# Fitting a nanobody to the helices of a CipC-like protein

Let us begin with a leucine. It sits on a helix of our target, the CipC-like antibiotic response protein, and the starting nanobody holds it in two ways: by packing around its side chain and by hydrogen bonding to its backbone. Nearby lie glycines, phenylalanines and several charged residues.

The target: MFDEHQDSYNQVYSEEEHEGHFSHELLAGGASFFAMKEWEKRQRSEGKEVDHAFAKEMIAGIAGGEIDKLVETKGLDYIDTERAKQEARDQIDRHYDNTYGNSDNWSPNNDSPYANY

The starting nanobody: QVQLQESGGGLVQAGGSLRLSCAASGSIYDIIVEGWYRQAPGKEREQVAGINPLGLTEYADSVKGRFTISRDNDTVYLQMNSLKPEDTAVYYCAALDITGSGDPRDLVYWGQGTQVTVSS

Every structure and every effect on binding here comes from a computer prediction, with nothing measured. Numbering runs sequentially along each chain, without an antibody scheme. The residues that change always belong to the binder, in its loops CDR1, CDR2 and CDR3, and the residues they touch belong to the target. Each variant is built from, and compared with, the best design so far.

## 1. Positions 30, 33, 52 and 53

CDR1 receives asparagine in place of Asp30, which forms a salt bridge with target Lys37, and leucine in place of Val33, which rests against Phe22, Leu26 and Leu27. CDR2 receives aspartate in place of Asn52, which hydrogen bonds to the backbone of Leu26, our opening leucine, and glutamate in place of Pro53, which lies against Phe33.

The result is a large predicted loss. No reliable pose emerges, but putting negative charges against a largely nonpolar surface is plausibly costly.

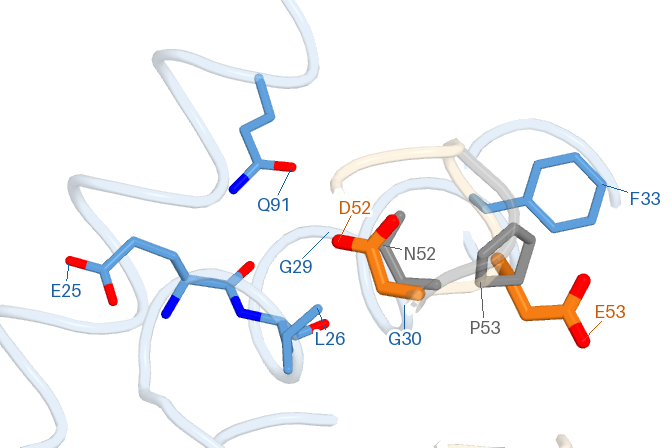
Aspartate in place of Asn52 and glutamate in place of Pro53, overlaid on the earlier pose, with old side chains gray, new ones orange and target residues, including Leu26 and Phe33, blue. Throughout, dashed lines are the polar contacts of just the one model drawn; the description keeps to bonds found in a majority of the models.

## 2. Positions 52 and 53

Now take glutamine in place of Asn52 and tyrosine in place of Pro53, altering the same contacts with target Leu26 and Phe33.

The calculation strongly disfavors this variant and cannot place it with confidence. Neither change adds charge, so the difficulty may be bulk so close to the helix.

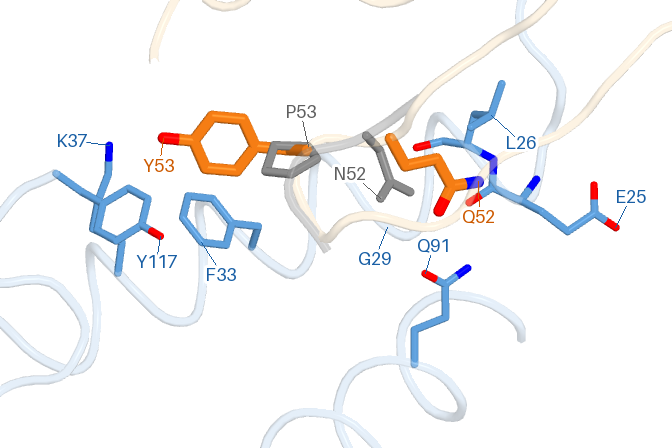
Glutamine in place of Asn52 and tyrosine in place of Pro53, overlaid on the earlier pose near target Leu26 and Phe33.

## 3. Positions 58 and 104

Here we have isoleucine in place of Glu58, a CDR2 residue that hydrogen bonds to target Ser23 but sits near the like-charged Glu25. CDR3 gets phenylalanine in place of Pro104, which grazes Thr73.

This scores below the starting design. The pose shifts, with Ile58 against target Val12 and Leu26, and Phe104 against Leu76. New backbone hydrogen bonds form too, but apparently do not make up for the original arrangement and its Ser23 bond.

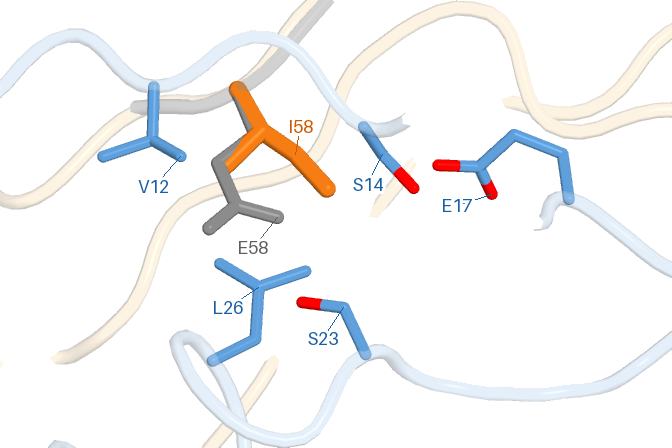
Isoleucine in place of Glu58 near target Val12, Ser23 and Leu26, with the old binder overlaid on the new pose.

## 4. Positions 52 and 105

Consider serine in place of Asn52, the partner of the target's Leu26 backbone, and lysine in place of Arg105, a CDR3 residue with no lasting contact.

A much weaker binder is expected. Ser52 still touches target Gly29 but loses Leu26 and its hydrogen bond, and the pose moves. Since Lys105 also lacks a lasting contact, the likelier cause is that serine is too short to reach the backbone.

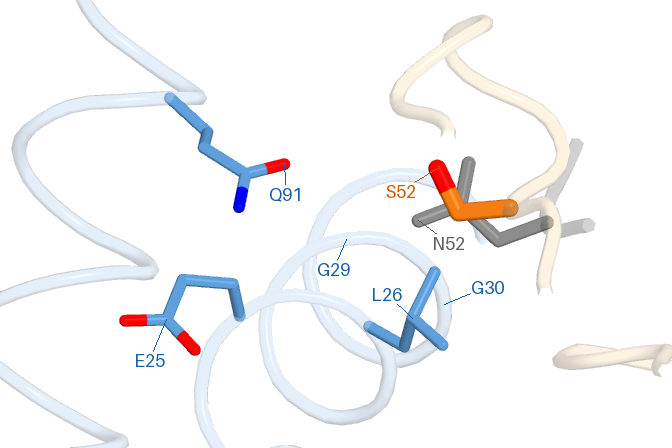
Serine in place of Asn52, beside target Leu26 and Gly29.

## 5. Positions 33, 53, 58 and 99

This variant has proline in place of Val33, alanine in place of Pro53, serine in place of Glu58 and valine in place of Thr99. The old residues meet the target's Phe22 patch, Phe33, Ser23 and, faintly, Phe34, respectively.

It scores far below the starting design. Without a trustworthy pose we can only guess: proline may distort CDR1 while the smaller CDR2 side chains give up contact.

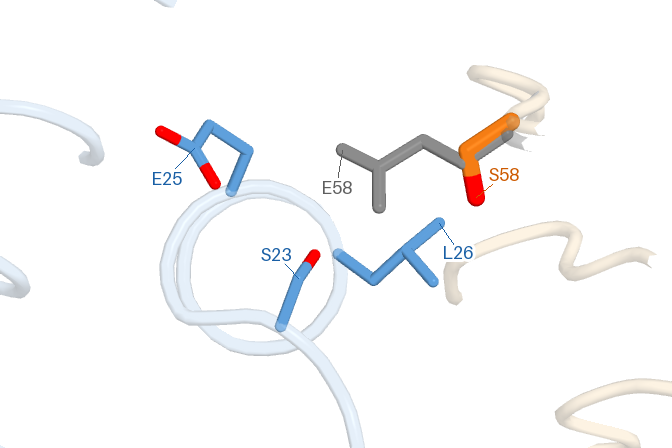
Serine in place of Glu58, overlaid on the earlier pose near target Ser23 and Leu26.

## 6. Positions 51, 54, 98 and 105

CDR2 takes tyrosine in place of Ile51, which brushes target Leu26, and glutamate in place of Leu54, which covers Gly29, Phe33 and His95. CDR3 takes valine in place of Ile98, which meets Phe34, Glu66 and Leu70, and lysine in place of Arg105, which has no regular partner.

The predicted loss is large, and the binder's position is uncertain. A charge on the surface that Leu54 covers is one possible cause among several.

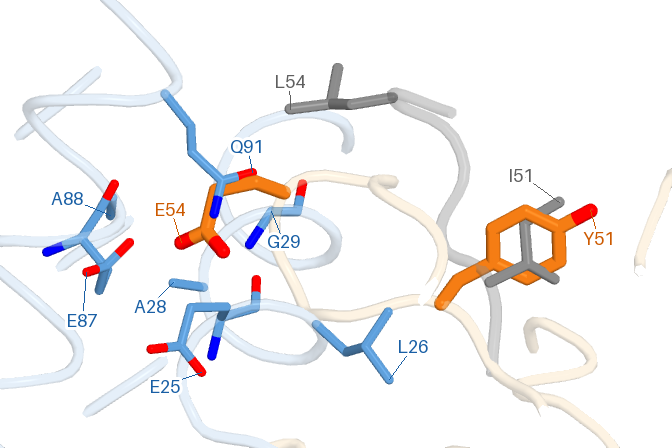
Glutamate in place of Leu54 and tyrosine in place of Ile51, overlaid on the earlier pose near target Leu26, Gly29 and Gln91.

## 7. Positions 54 and 94

Next comes glutamine in place of Leu54, beside target Phe33, with leucine in place of Ala94, a CDR3 residue just reaching Phe22.

The pair is heavily disfavored by the calculation, which settles on no pose. Polar glutamine may suit that surface poorly, or the added leucine may crowd Phe22.

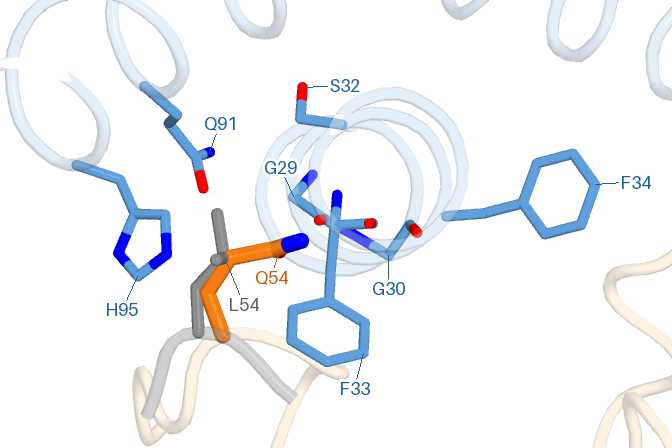
Glutamine in place of Leu54, overlaid on the earlier pose near target Gly29, Phe33 and His95.

## 8. Positions 32 and 33

Both changes fall in CDR1: leucine in place of Ile32, which sits on target Gly30, and leucine in place of Val33, which sits on Phe22, Leu26 and Leu27.

We get a predicted loss. Leu33 keeps the same partners, while Leu32 has no consistent contact. Both remain hydrophobic, so shape probably matters here.

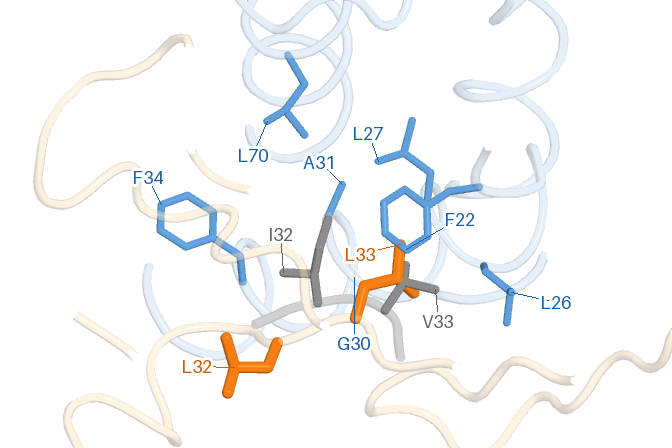
Leucine in place of both Ile32 and Val33, near target Phe22, Leu26, Leu27 and Gly30.

## 9. Positions 32 and 58

Leucine in place of Ile32, over target Gly30, now comes with tyrosine in place of Glu58, the partner of Ser23.

This is expected to be a far weaker binder, and no dependable pose is found. The variant may sacrifice both a close fit and a hydrogen bond.

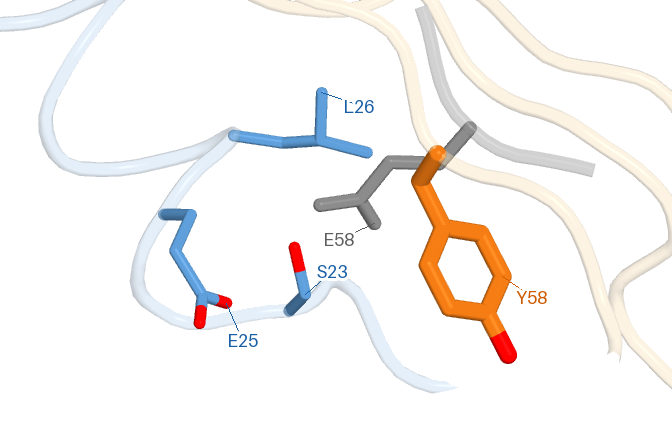
Tyrosine in place of Glu58, near target Ser23, Glu25 and Leu26.

## 10. Positions 32, 50, 105 and 107

We have threonine in place of Ile32, on target Gly30, and serine in place of Gly50, which skims Leu26. CDR3 adds aspartate in place of Arg105, which lacks a stable contact, and phenylalanine in place of Leu107, which leans on Thr73.

A large predicted loss follows. The pose is too uncertain to explain it, though threonine offers less nonpolar surface than isoleucine.

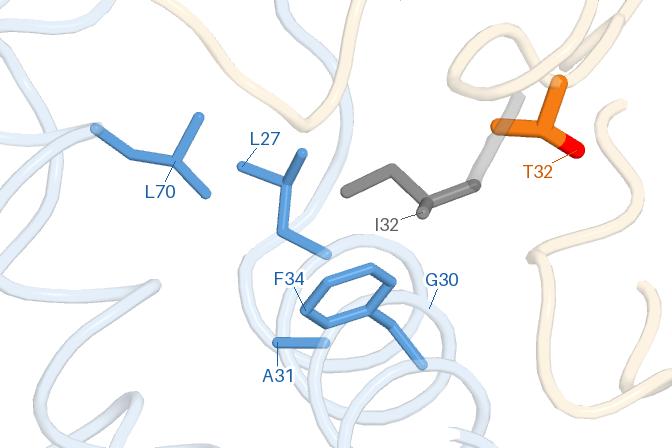
Threonine in place of Ile32, overlaid on the earlier pose near target Gly30 and Phe34.

## 11. Positions 33 and 105

Isoleucine in place of Val33 adds a carbon against target Phe22, Leu26 and Leu27. With it comes aspartate in place of Arg105, reversing a charge that has no fixed partner.

The variant scores below the starting design. Ile33 keeps its neighbors, Asp105 stays unengaged, and the binder's framework Glu44 now lies near target Glu19. Repulsion there could contribute, but the contacts give no clear answer.

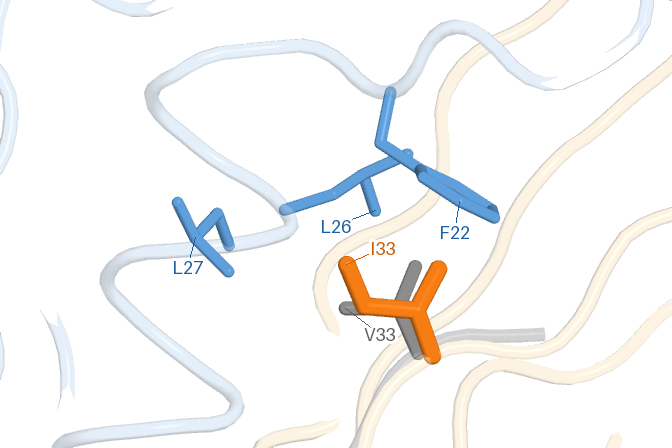
Isoleucine in place of Val33, against target Phe22, Leu26 and Leu27.

## 12. Positions 32, 54, 98 and 104

Here are threonine in place of Ile32, valine in place of Leu54, glycine in place of Ile98 and leucine in place of Pro104. The first three old residues cover the target helix around Gly30, Phe33 and Phe34, while the proline hardly reaches Thr73.

The calculation strongly disfavors the set and yields no convincing pose. Shrinking several packing side chains together probably removes too much hydrophobic contact.

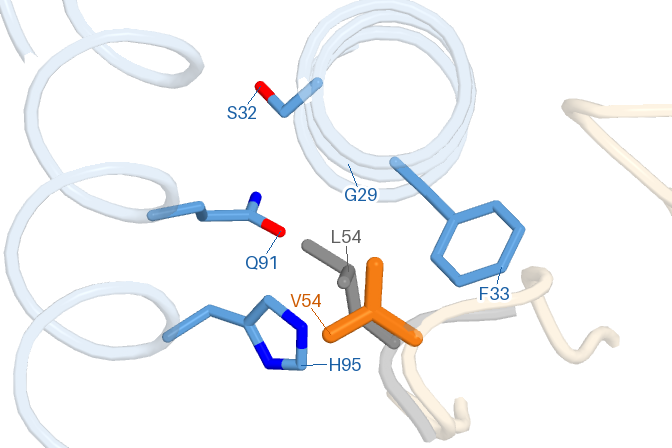
Valine in place of Leu54, overlaid on the earlier pose near target Gly29, Phe33 and His95.

## 13. Positions 98 and 100

CDR3 receives arginine in place of Ile98, which touches target Phe34, Glu66 and Leu70, and leucine in place of Gly100, which has no lasting contact.

This is a predicted gain, and both changes are carried forward. Arg98 still lies against Phe34 and adds a salt bridge to Glu66, while Leu100 reaches Thr73. Binder Asp97 also pairs with target Lys74, although binder Asp30 loses its bridge to Lys37. Arginine's nonpolar stem and charged tip seem suited to this mixed surface, but we cannot divide the credit between the changes.

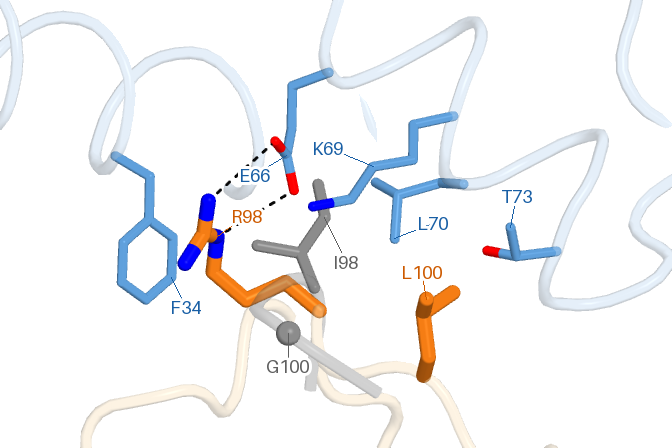
Arginine in place of Ile98 and leucine in place of Gly100, near target Phe34, Glu66 and Thr73.

## 14. Positions 54 and 104

On that background comes phenylalanine in place of Leu54, over target Gly29, Phe33 and His95, and serine in place of Pro104, now without a regular contact.

The variant scores about level with the best design so far and is not kept. Phe54 extends to target Ser32 and Met36, while Ser104 stays free. The ring appears to fit, without an evident advantage in this pairing.

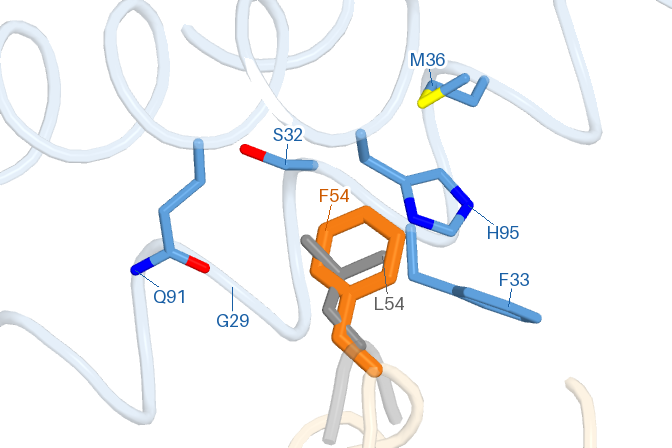
Phenylalanine in place of Leu54, among target Ser32, Phe33, Met36 and His95.

## 15. Positions 98, 100, 105 and 107

All the changes lie in CDR3: glycine in place of Arg98, alanine in place of Leu100, glutamine in place of Arg105 and tryptophan in place of Leu107. Arg98 holds target Phe34 and Glu66, Leu100 meets Thr73, Arg105 is unengaged and Leu107 touches Lys74.

A much weaker binder is predicted. Gly98 and Ala100 scarcely reach the target, though Trp107 meets Lys74 and Gly75. Losing the Glu66 salt bridge and the neighboring packing is the likely cost.

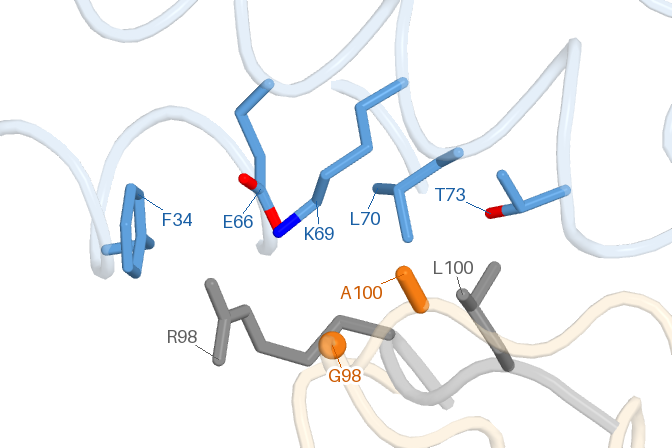
Glycine in place of Arg98 and alanine in place of Leu100, near target Phe34, Glu66 and Thr73.

## 16. Positions 30 and 54

Serine in place of Asp30, which now only brushes target Phe34, accompanies phenylalanine in place of Leu54, over Gly29, Phe33 and His95.

This is disfavored by the calculation. Phe54 again reaches Ser32 and Met36, but Ser30 has no stable contact, the pose shifts, and binder Leu96, Asp97 and Thr99 lose interactions with target Lys74. Since variant 14 tolerates the ring, suspicion falls on the serine, perhaps acting indirectly through loop shape.

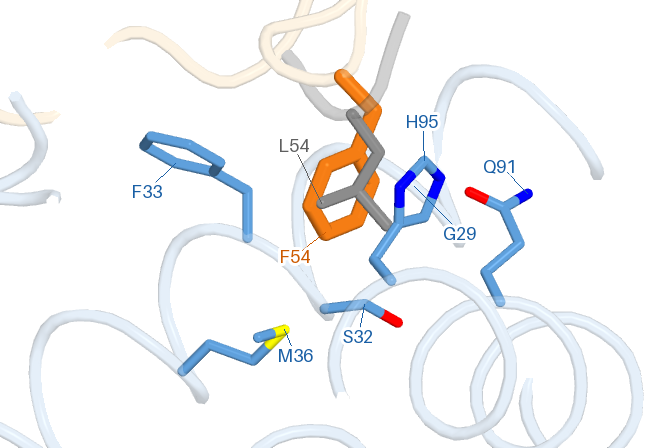
Phenylalanine in place of Leu54, beside target Gly29, Phe33 and Met36.

## 17. Positions 53, 54, 56 and 99

CDR2 takes glycine in place of Pro53, which touches target Gly30 and Phe33; phenylalanine in place of Leu54, over Gly29, Phe33 and His95; and asparagine in place of Leu56, which rests on Glu25 and Leu26. CDR3 takes asparagine in place of Thr99, whose backbone hydrogen bonds to Lys74.

This scores above the best design so far, and all the changes are kept. Phe54 spreads to target Ser32, Met36 and Gln91, and Asn56 hydrogen bonds to Gln91. Binder Tyr29 newly engages Phe34 and Lys37. Gly53 and Asn99 make only glancing contact, and the binder's Asp97 salt bridge goes, as does the close approach of its Glu58 to target Glu25. Glycine may let CDR2 settle differently, but no single change can claim the gain.

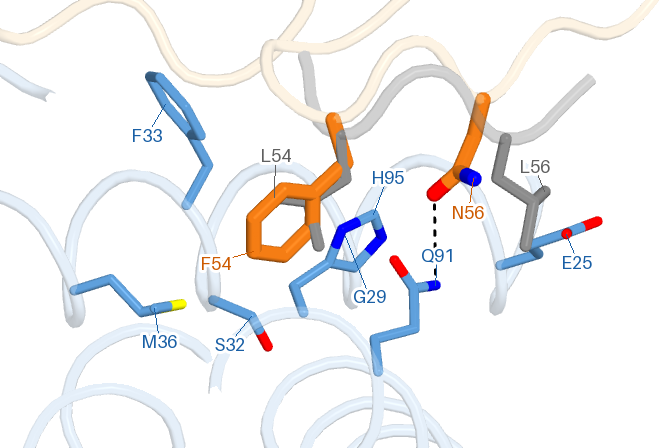
Phenylalanine in place of Leu54 and asparagine in place of Leu56, near target Phe33, Met36 and Gln91.

## What this target wants from a binder

The best design overall is variant 17, expected to be a stronger binder than the start. It carries Gly53, Phe54, Asn56, Arg98, Asn99 and Leu100.

Its sequence: QVQLQESGGGLVQAGGSLRLSCAASGSIYDIIVEGWYRQAPGKEREQVAGINGFGNTEYADSVKGRFTISRDNDTVYLQMNSLKPEDTAVYYCAALDRNLSGDPRDLVYWGQGTQVTVSS

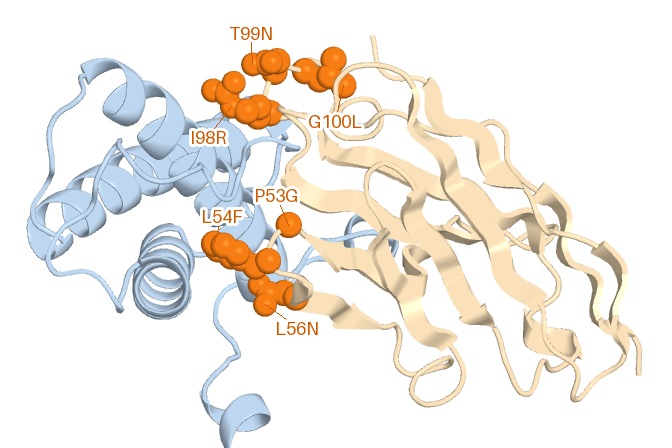
The final complex, with the target pale blue, the binder pale orange and side chains that differ from the start as orange spheres.

At the center, the predictions favor closely fitted side chains: binder Val33 against target Phe22, Leu26 and Leu27, Ile32 over Gly30, and Asn52 bonded to the Leu26 backbone. Binder Glu58 supplies a hydrogen bond to Ser23. Every variant altering one of these positions scores lower, though always with other changes present. Binder Tyr37 and Leu96 complete the packing around Phe22.

Around that center, the calculation favors a large hydrophobic residue at binder position 54, beside target Phe33, and, in combination with other changes, asparagine at 56 facing Gln91 and arginine at 98 spanning Phe34 and Glu66. Binder Tyr29 lies against Phe34 and Lys37, while the CDR3 backbone, including that of Leu100, holds Lys74.

What should we avoid? The predictions disfavor combinations that put charge or bulk at binder positions 52 and 53, polar or smaller residues at 32 and 54, or a short side chain at 98. They favor preserving the fit around the target's Leu26 and seeking new contacts at its edges.